# Fitting a minibinder to a MerR-type helix-turn-helix protein

The surface this binder covers combines helices and loops, with hydrophobic side chains and a tryptophan lying among lysines and arginines. It belongs to an HTH merR-type domain-containing protein from the Microgenomates group.

Target sequence, possibly one domain of the protein: MIQGKKALKINDLPDLLTVREVAEILRVSPLTIKRWGKRGKLTPIRINSRGDRRYKKTAVLWLLGIQPDGE

Starting binder, 77 residues with two helices joined by a loop: PPPPSLEDRMDAALAEIRRAVIALVRASGGNVSLEDIQNVTEPFNPIFQALDAAMDAEEARRRRRAARRAKKKKQQQ

Here is the predicted structure of the unmutated complex.
């Protein structure tokens, strides 16, 4: 009997992700994620004047070659 | 052809991940879990860490060189 096999789908993720959440999804360090932003590979959204970063789920999916919606 | 830059190597690693994820999605008929994605991306983490370290070292060398040149220019005034 398979109980722990319920797969968490990418579409179950929130629309905006923190750097920590993206790092967990991709199994890479937060430094790597921030460097991708600096290099234009995964551009963050600054959500306040403090410079807090968020990453669109659609941008993460696009980075992986996955269609984010409807296609 | 000239050897790939650190930026080119980062792009190549990302392209390899993208190709593997596309193949995974096709093979799975669209039923892809986060764990499946992580299994594709996780092996590349050491490569990204090495590239990050190399890029940090290169930037540090540029900053030291620039600071030395600025000091020398200031002394020549």

All structures and effects on binding here are computed estimates, untested by experiment. Each mutant is made from, and compared with, the best design so far, called the template.

## R18Q/E42N/F48Y/D52Q

What happens when three charged binder residues become amides and F48 gains a hydroxyl?

Result: The mutant ranks lower. Binder D52 hydrogen bonds to target T32 and forms a salt bridge with target R35, whereas Q52 only rests against target L31. Binder Y48 adds a hydrogen bond to target W36, while positions 18 and 42 keep their contacts. Losing the aspartate is a plausible cause, though no mutation is isolated.

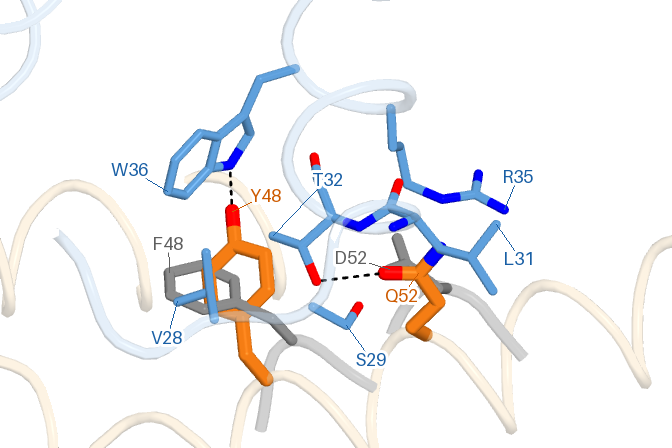
D52Q and F48Y near target T32, R35 and W36, with old side chains gray, new ones orange and target residues blue. Only one of the repeated predictions is pictured each time, with dashes for its possible hydrogen bonds; a bond that most other predictions lack is treated as absent in the text.

## L34V

Does a shorter side chain matter at the start of the binder's second helix?

Result: L34V is predicted to be neutral, so the template stays. Valine keeps the backbone hydrogen bond with target L8 and trades target I10 for I25. This hydrophobic patch seems to accept either side chain.

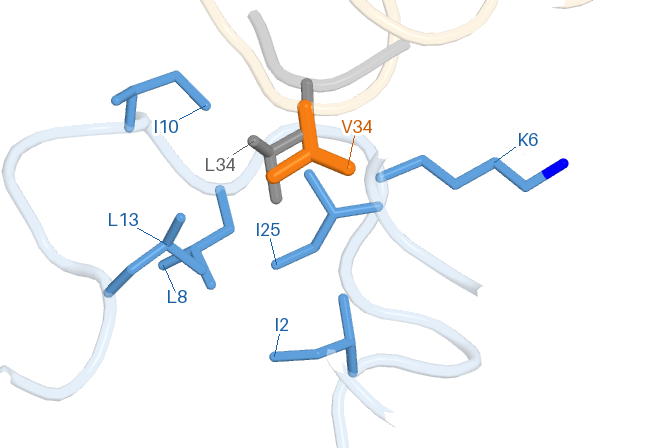
L34V among target L8, I10, L13 and I25.

## I17Y

How does a tyrosine fare in the binder's first helix?

Result: I17Y ranks about level with the template and is not kept. Isoleucine only grazes target L64; tyrosine lies against it and hydrogen bonds to the backbone of target L26. Losses elsewhere, including binder D11's salt bridge to target K41, may offset the gains.

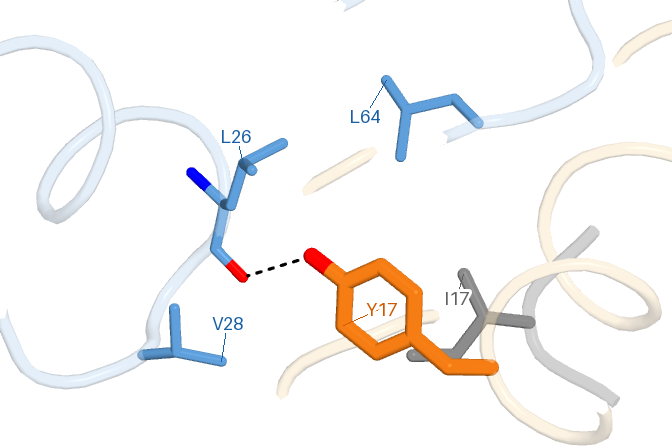
I17Y beside target L26, V28 and L64.

## N45S

What about a smaller polar residue in the second helix?

Result: The modelled interface holds steady with N45S, and the template stands. Asparagine's packing against target V28 gives way to a hydrogen bond from serine to the backbone of target R27, apparently an even exchange.

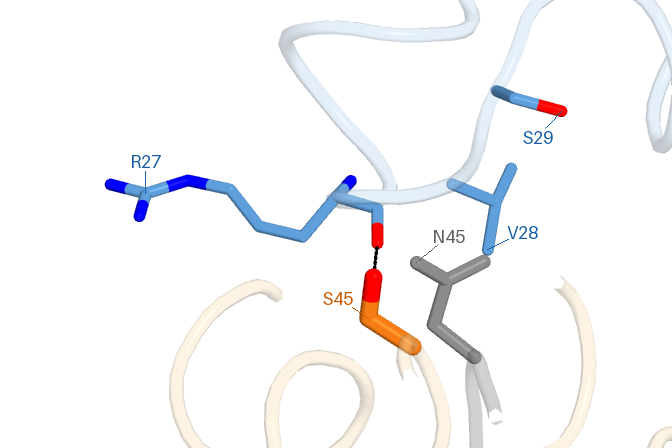
N45S near target R27, V28 and S29.

## N31D

What does a negative charge do in the binder's loop?

Result: N31D ranks higher and becomes the template. A hydrogen bond to target K9 turns into a salt bridge. Aspartate has nearly the shape of asparagine, so the gain probably comes from matching the lysine's positive charge.

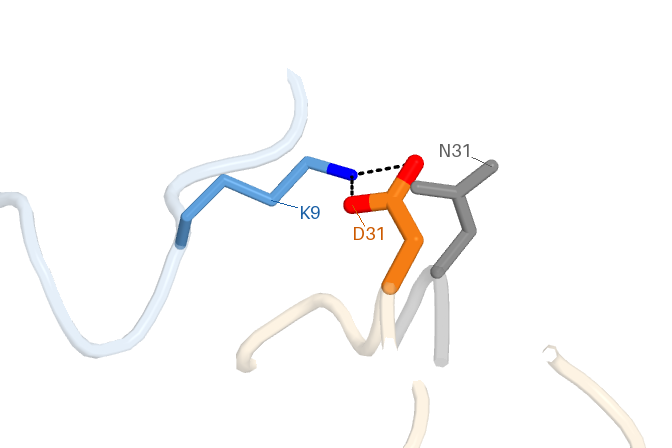
N31D beside target K9.

## S33A/Q38H/N45H

Suppose the loop loses a hydroxyl and the second helix takes two histidines: what follows?

Result: The modelled interface deteriorates. Binder Q38 hydrogen bonds to target R27 and the backbones of target E24 and I25; histidine keeps only the E24 bond. Binder position 45 loses target V28 and S29, while position 33 stays marginal. Rigid rings may suit these sites less well than amides, but the effects cannot be separated.

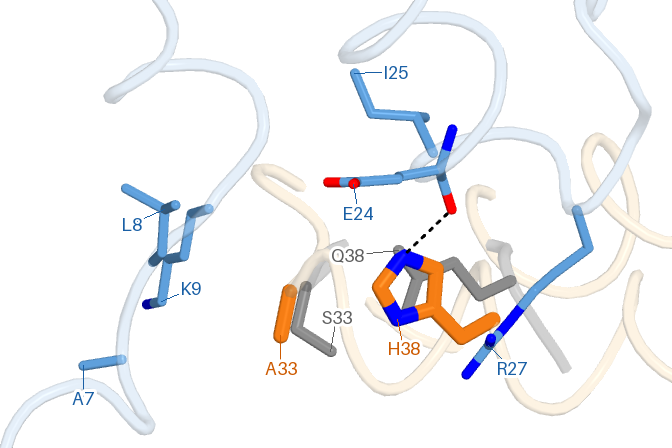
Q38H and S33A with target L8, K9, E24, I25 and R27.

## D11Q/V21T/L34M/Q38F

How do two neutral polar residues in the first helix combine with methionine and phenylalanine in the second?

Result: This mutant is predicted to be strongly deleterious. Binder F38 still touches target E24, I25 and R27 but makes none of glutamine's hydrogen bonds. Binder Q11 reduces a salt bridge with target K41 to a hydrogen bond. These polar losses may outweigh the wider packing of binder M34 and a new bond from binder T21 to the backbone of target L64.

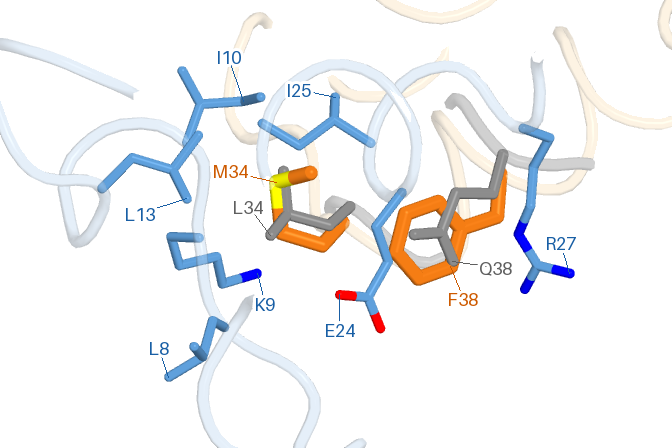
L34M and Q38F near target L8, L13, E24, I25 and R27.

## L34F/E42R/M55F/D56N

What if the second helix gains two aromatic rings and gives up two acids?

Result: The combination ranks below the template. E42R replaces a salt bridge to target R27 with a glancing contact between like charges, and D56N leaves only a hydrogen bond to target R35. Binder F34 adds target I25, while binder F55 loses target R39. A poorer charge match is one possible explanation.

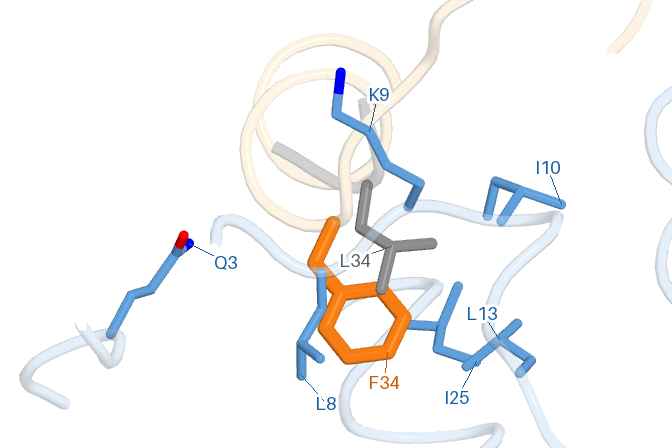
L34F among target L8, I10, L13 and I25.

## D11N/L14K/V25T/Q38E

What comes of redistributing charge and polarity across both helices?

Result: The mutant ranks far lower. It cannot be placed reliably on the target, so only the old contacts offer clues. Binder L14 sits against target W36, K41 and L63, where lysine would bring a positive charge beside nonpolar groups and another lysine. D11N also removes the acid paired with target K41, and Q38E removes a side-chain hydrogen bond donor. Any of these could contribute.

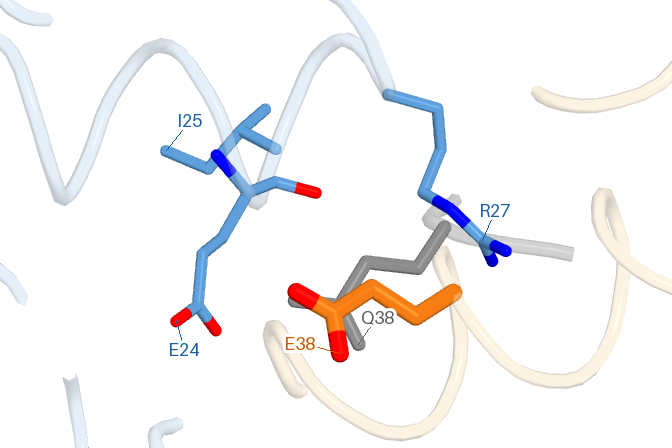
Q38E with target E24, I25 and R27.

## K71D

Does reversing a charge near the binder's C-terminus register?

Result: K71D leaves the ranking essentially unchanged and is set aside. Neither residue makes a lasting contact with the target, which probably explains the indifference.

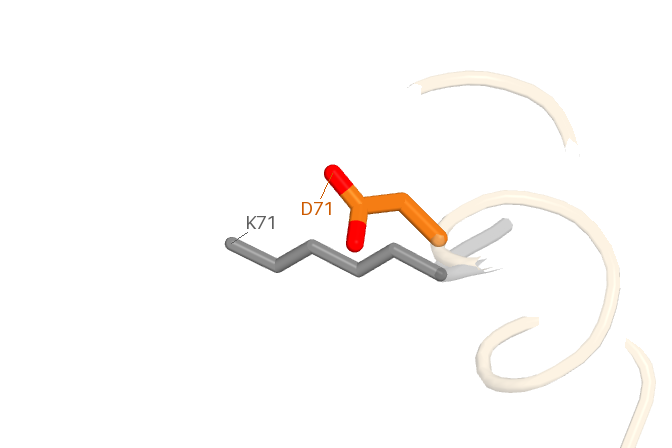
K71D, with no target residue near enough to draw.

## I17P

What does proline do at a position that only brushes the target?

Result: With I17P the modelled interface deteriorates sharply, and no dependable binding arrangement emerges. The faint contact with target L64 is little to lose, and tyrosine is tolerated here. Proline lacks the backbone NH needed within a helix, so it probably distorts the binder's first helix.

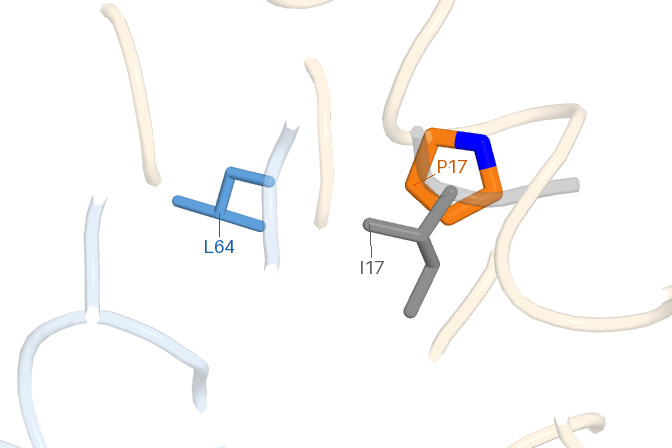
I17P near target L64.

## D8E/M10H/N45Q/D56T

How does the binder respond to two longer polar side chains, a histidine and a threonine?

Result: The set is predicted to be beneficial, and all four mutations enter the template. Binder H10 keeps target R35 and W36 but loses R39 and K41. Binder Q45 loosens its contacts, E8 has no stable target partner, and T56 hydrogen bonds to target R35 in place of a salt bridge. Elsewhere, binder R18 gains a bond to the backbone of target W62, and binder D11 switches its salt bridge from target K41 to R39. These contacts do not clearly explain the gain.

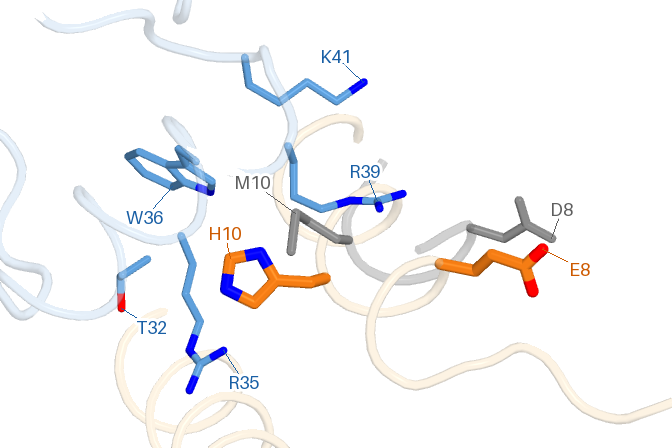
M10H and D8E with target R35, W36, R39 and K41.

## E7A/E42A/D52N

What is the effect of neutralizing three binder acids?

Result: The prediction is neutral, and the template is retained. Salt bridges to target R27 and R35 disappear, yet binder A7 and A42 still touch target R39 and R27, respectively. Binder N52 hydrogen bonds to target T32 and R35, unlike the earlier Q52, suggesting that side-chain length and hydrogen bonding matter more here than charge.

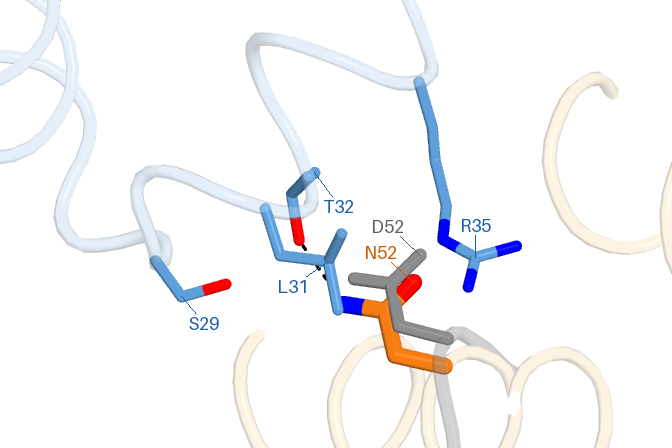
D52N beside target L31, T32 and R35.

## E7F/H10Q/S33D/F48L

What if the binder gains phenylalanine at position 7, loses it at 48, and changes two polar residues?

Result: This mutant ranks much lower, and its placement on the target is uncertain. In the template, binder F48 lies against target T32 and W36, and binder H10 against target R35 and W36. Replacing both rings may undermine packing around the tryptophan, although E7F or S33D could also be responsible.

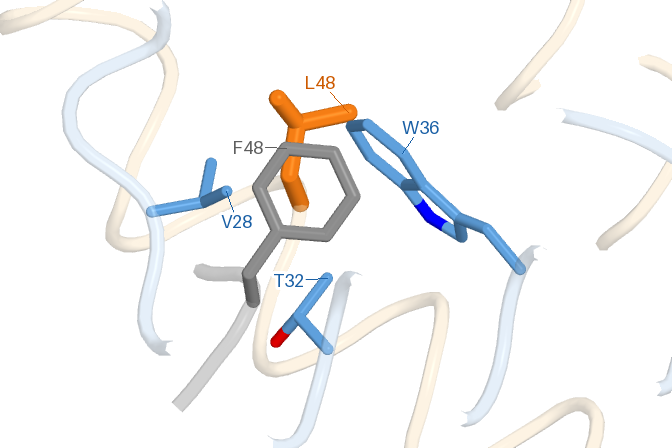
F48L near target V28, T32 and W36.

## E7A/E35R/E59K

How does the binder fare when three glutamates become alanine, arginine and lysine?

Result: Its rank hardly moves, and the mutations are not adopted. Binder position 59 loses its salt bridge with target R35, and the lysine lies near target K38. Binder R35 likewise approaches target R27. Such like charges should repel, so the contacts leave this tolerance unexplained.

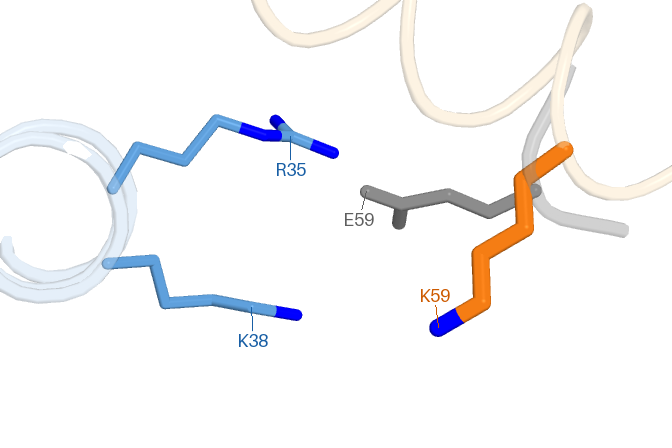
E59K with target R35 and K38.

## I17M/S33T/L34V

What do a methionine in the first helix and two beta-branched residues at the loop's end do together?

Result: The modelled interface improves, and all three are kept. Binder M17 reaches target W36, where isoleucine only skims target L64. Binder T33 settles against target A7, L8 and K9, a stretch that serine scarcely meets. Binder V34 contacts target K6, L8 and I25, and binder V32 gains a backbone hydrogen bond with target I10, though binder Q38 loses target I25. Since L34V alone is neutral in the starting design, the gain may come from the other two mutations or from the combination.

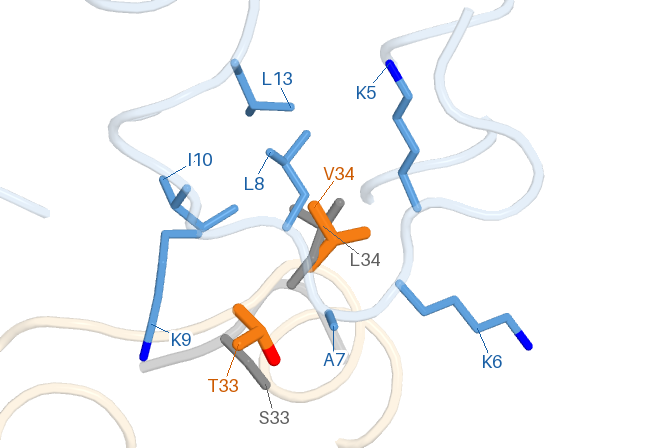
L34V and S33T along target K6, A7, L8, K9 and I10.

## What the predictions favor

The best design carries D8E/M10H/I17M/N31D/S33T/L34V/N45Q/D56T. It ranks far higher than the start, and its interface is predicted with confidence.

Final sequence: PPPPSLEERHDAALAEMRRAVIALVRASGGDVTVEDIQNVTEPFQPIFQALDAAMTAEEARRRRRAARRAKKKKQQQ

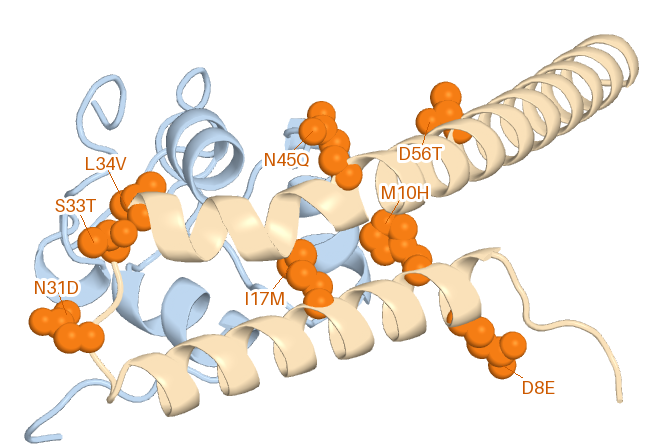
The final complex, with the target pale blue, the binder pale orange and side chains that differ from the start as orange spheres.

The predictions favor a nonpolar cover for target W36, supplied by binder L14, M17 and F48. Farther along an unbroken first helix, binder R18 hydrogen bonds to the backbone of target L63, and binder V21 meets target L64 and I66.

Around the loop, they favor backbone pairing of binder V32, V34 and E35 with target I10, L8 and K6, with threonine at binder position 33 and leucine or valine at 34. N31D, beside target K9, is the only mutation predicted to help on its own, although the final model shows packing there rather than a salt bridge.

Along the second helix, the preference is for well-placed hydrogen bonds: binder Q38 to target E24 and R27, binder T41 to the backbone of target L26, and aspartate or asparagine at binder position 52 to target T32 and R35. Several salt bridges appear dispensable.

The clearest thing to avoid is proline at binder position 17. On the weaker evidence of combined mutations, the predictions also disfavor placing a charge at binder position 14, replacing binder Q38, or removing the aromatic ring of binder F48.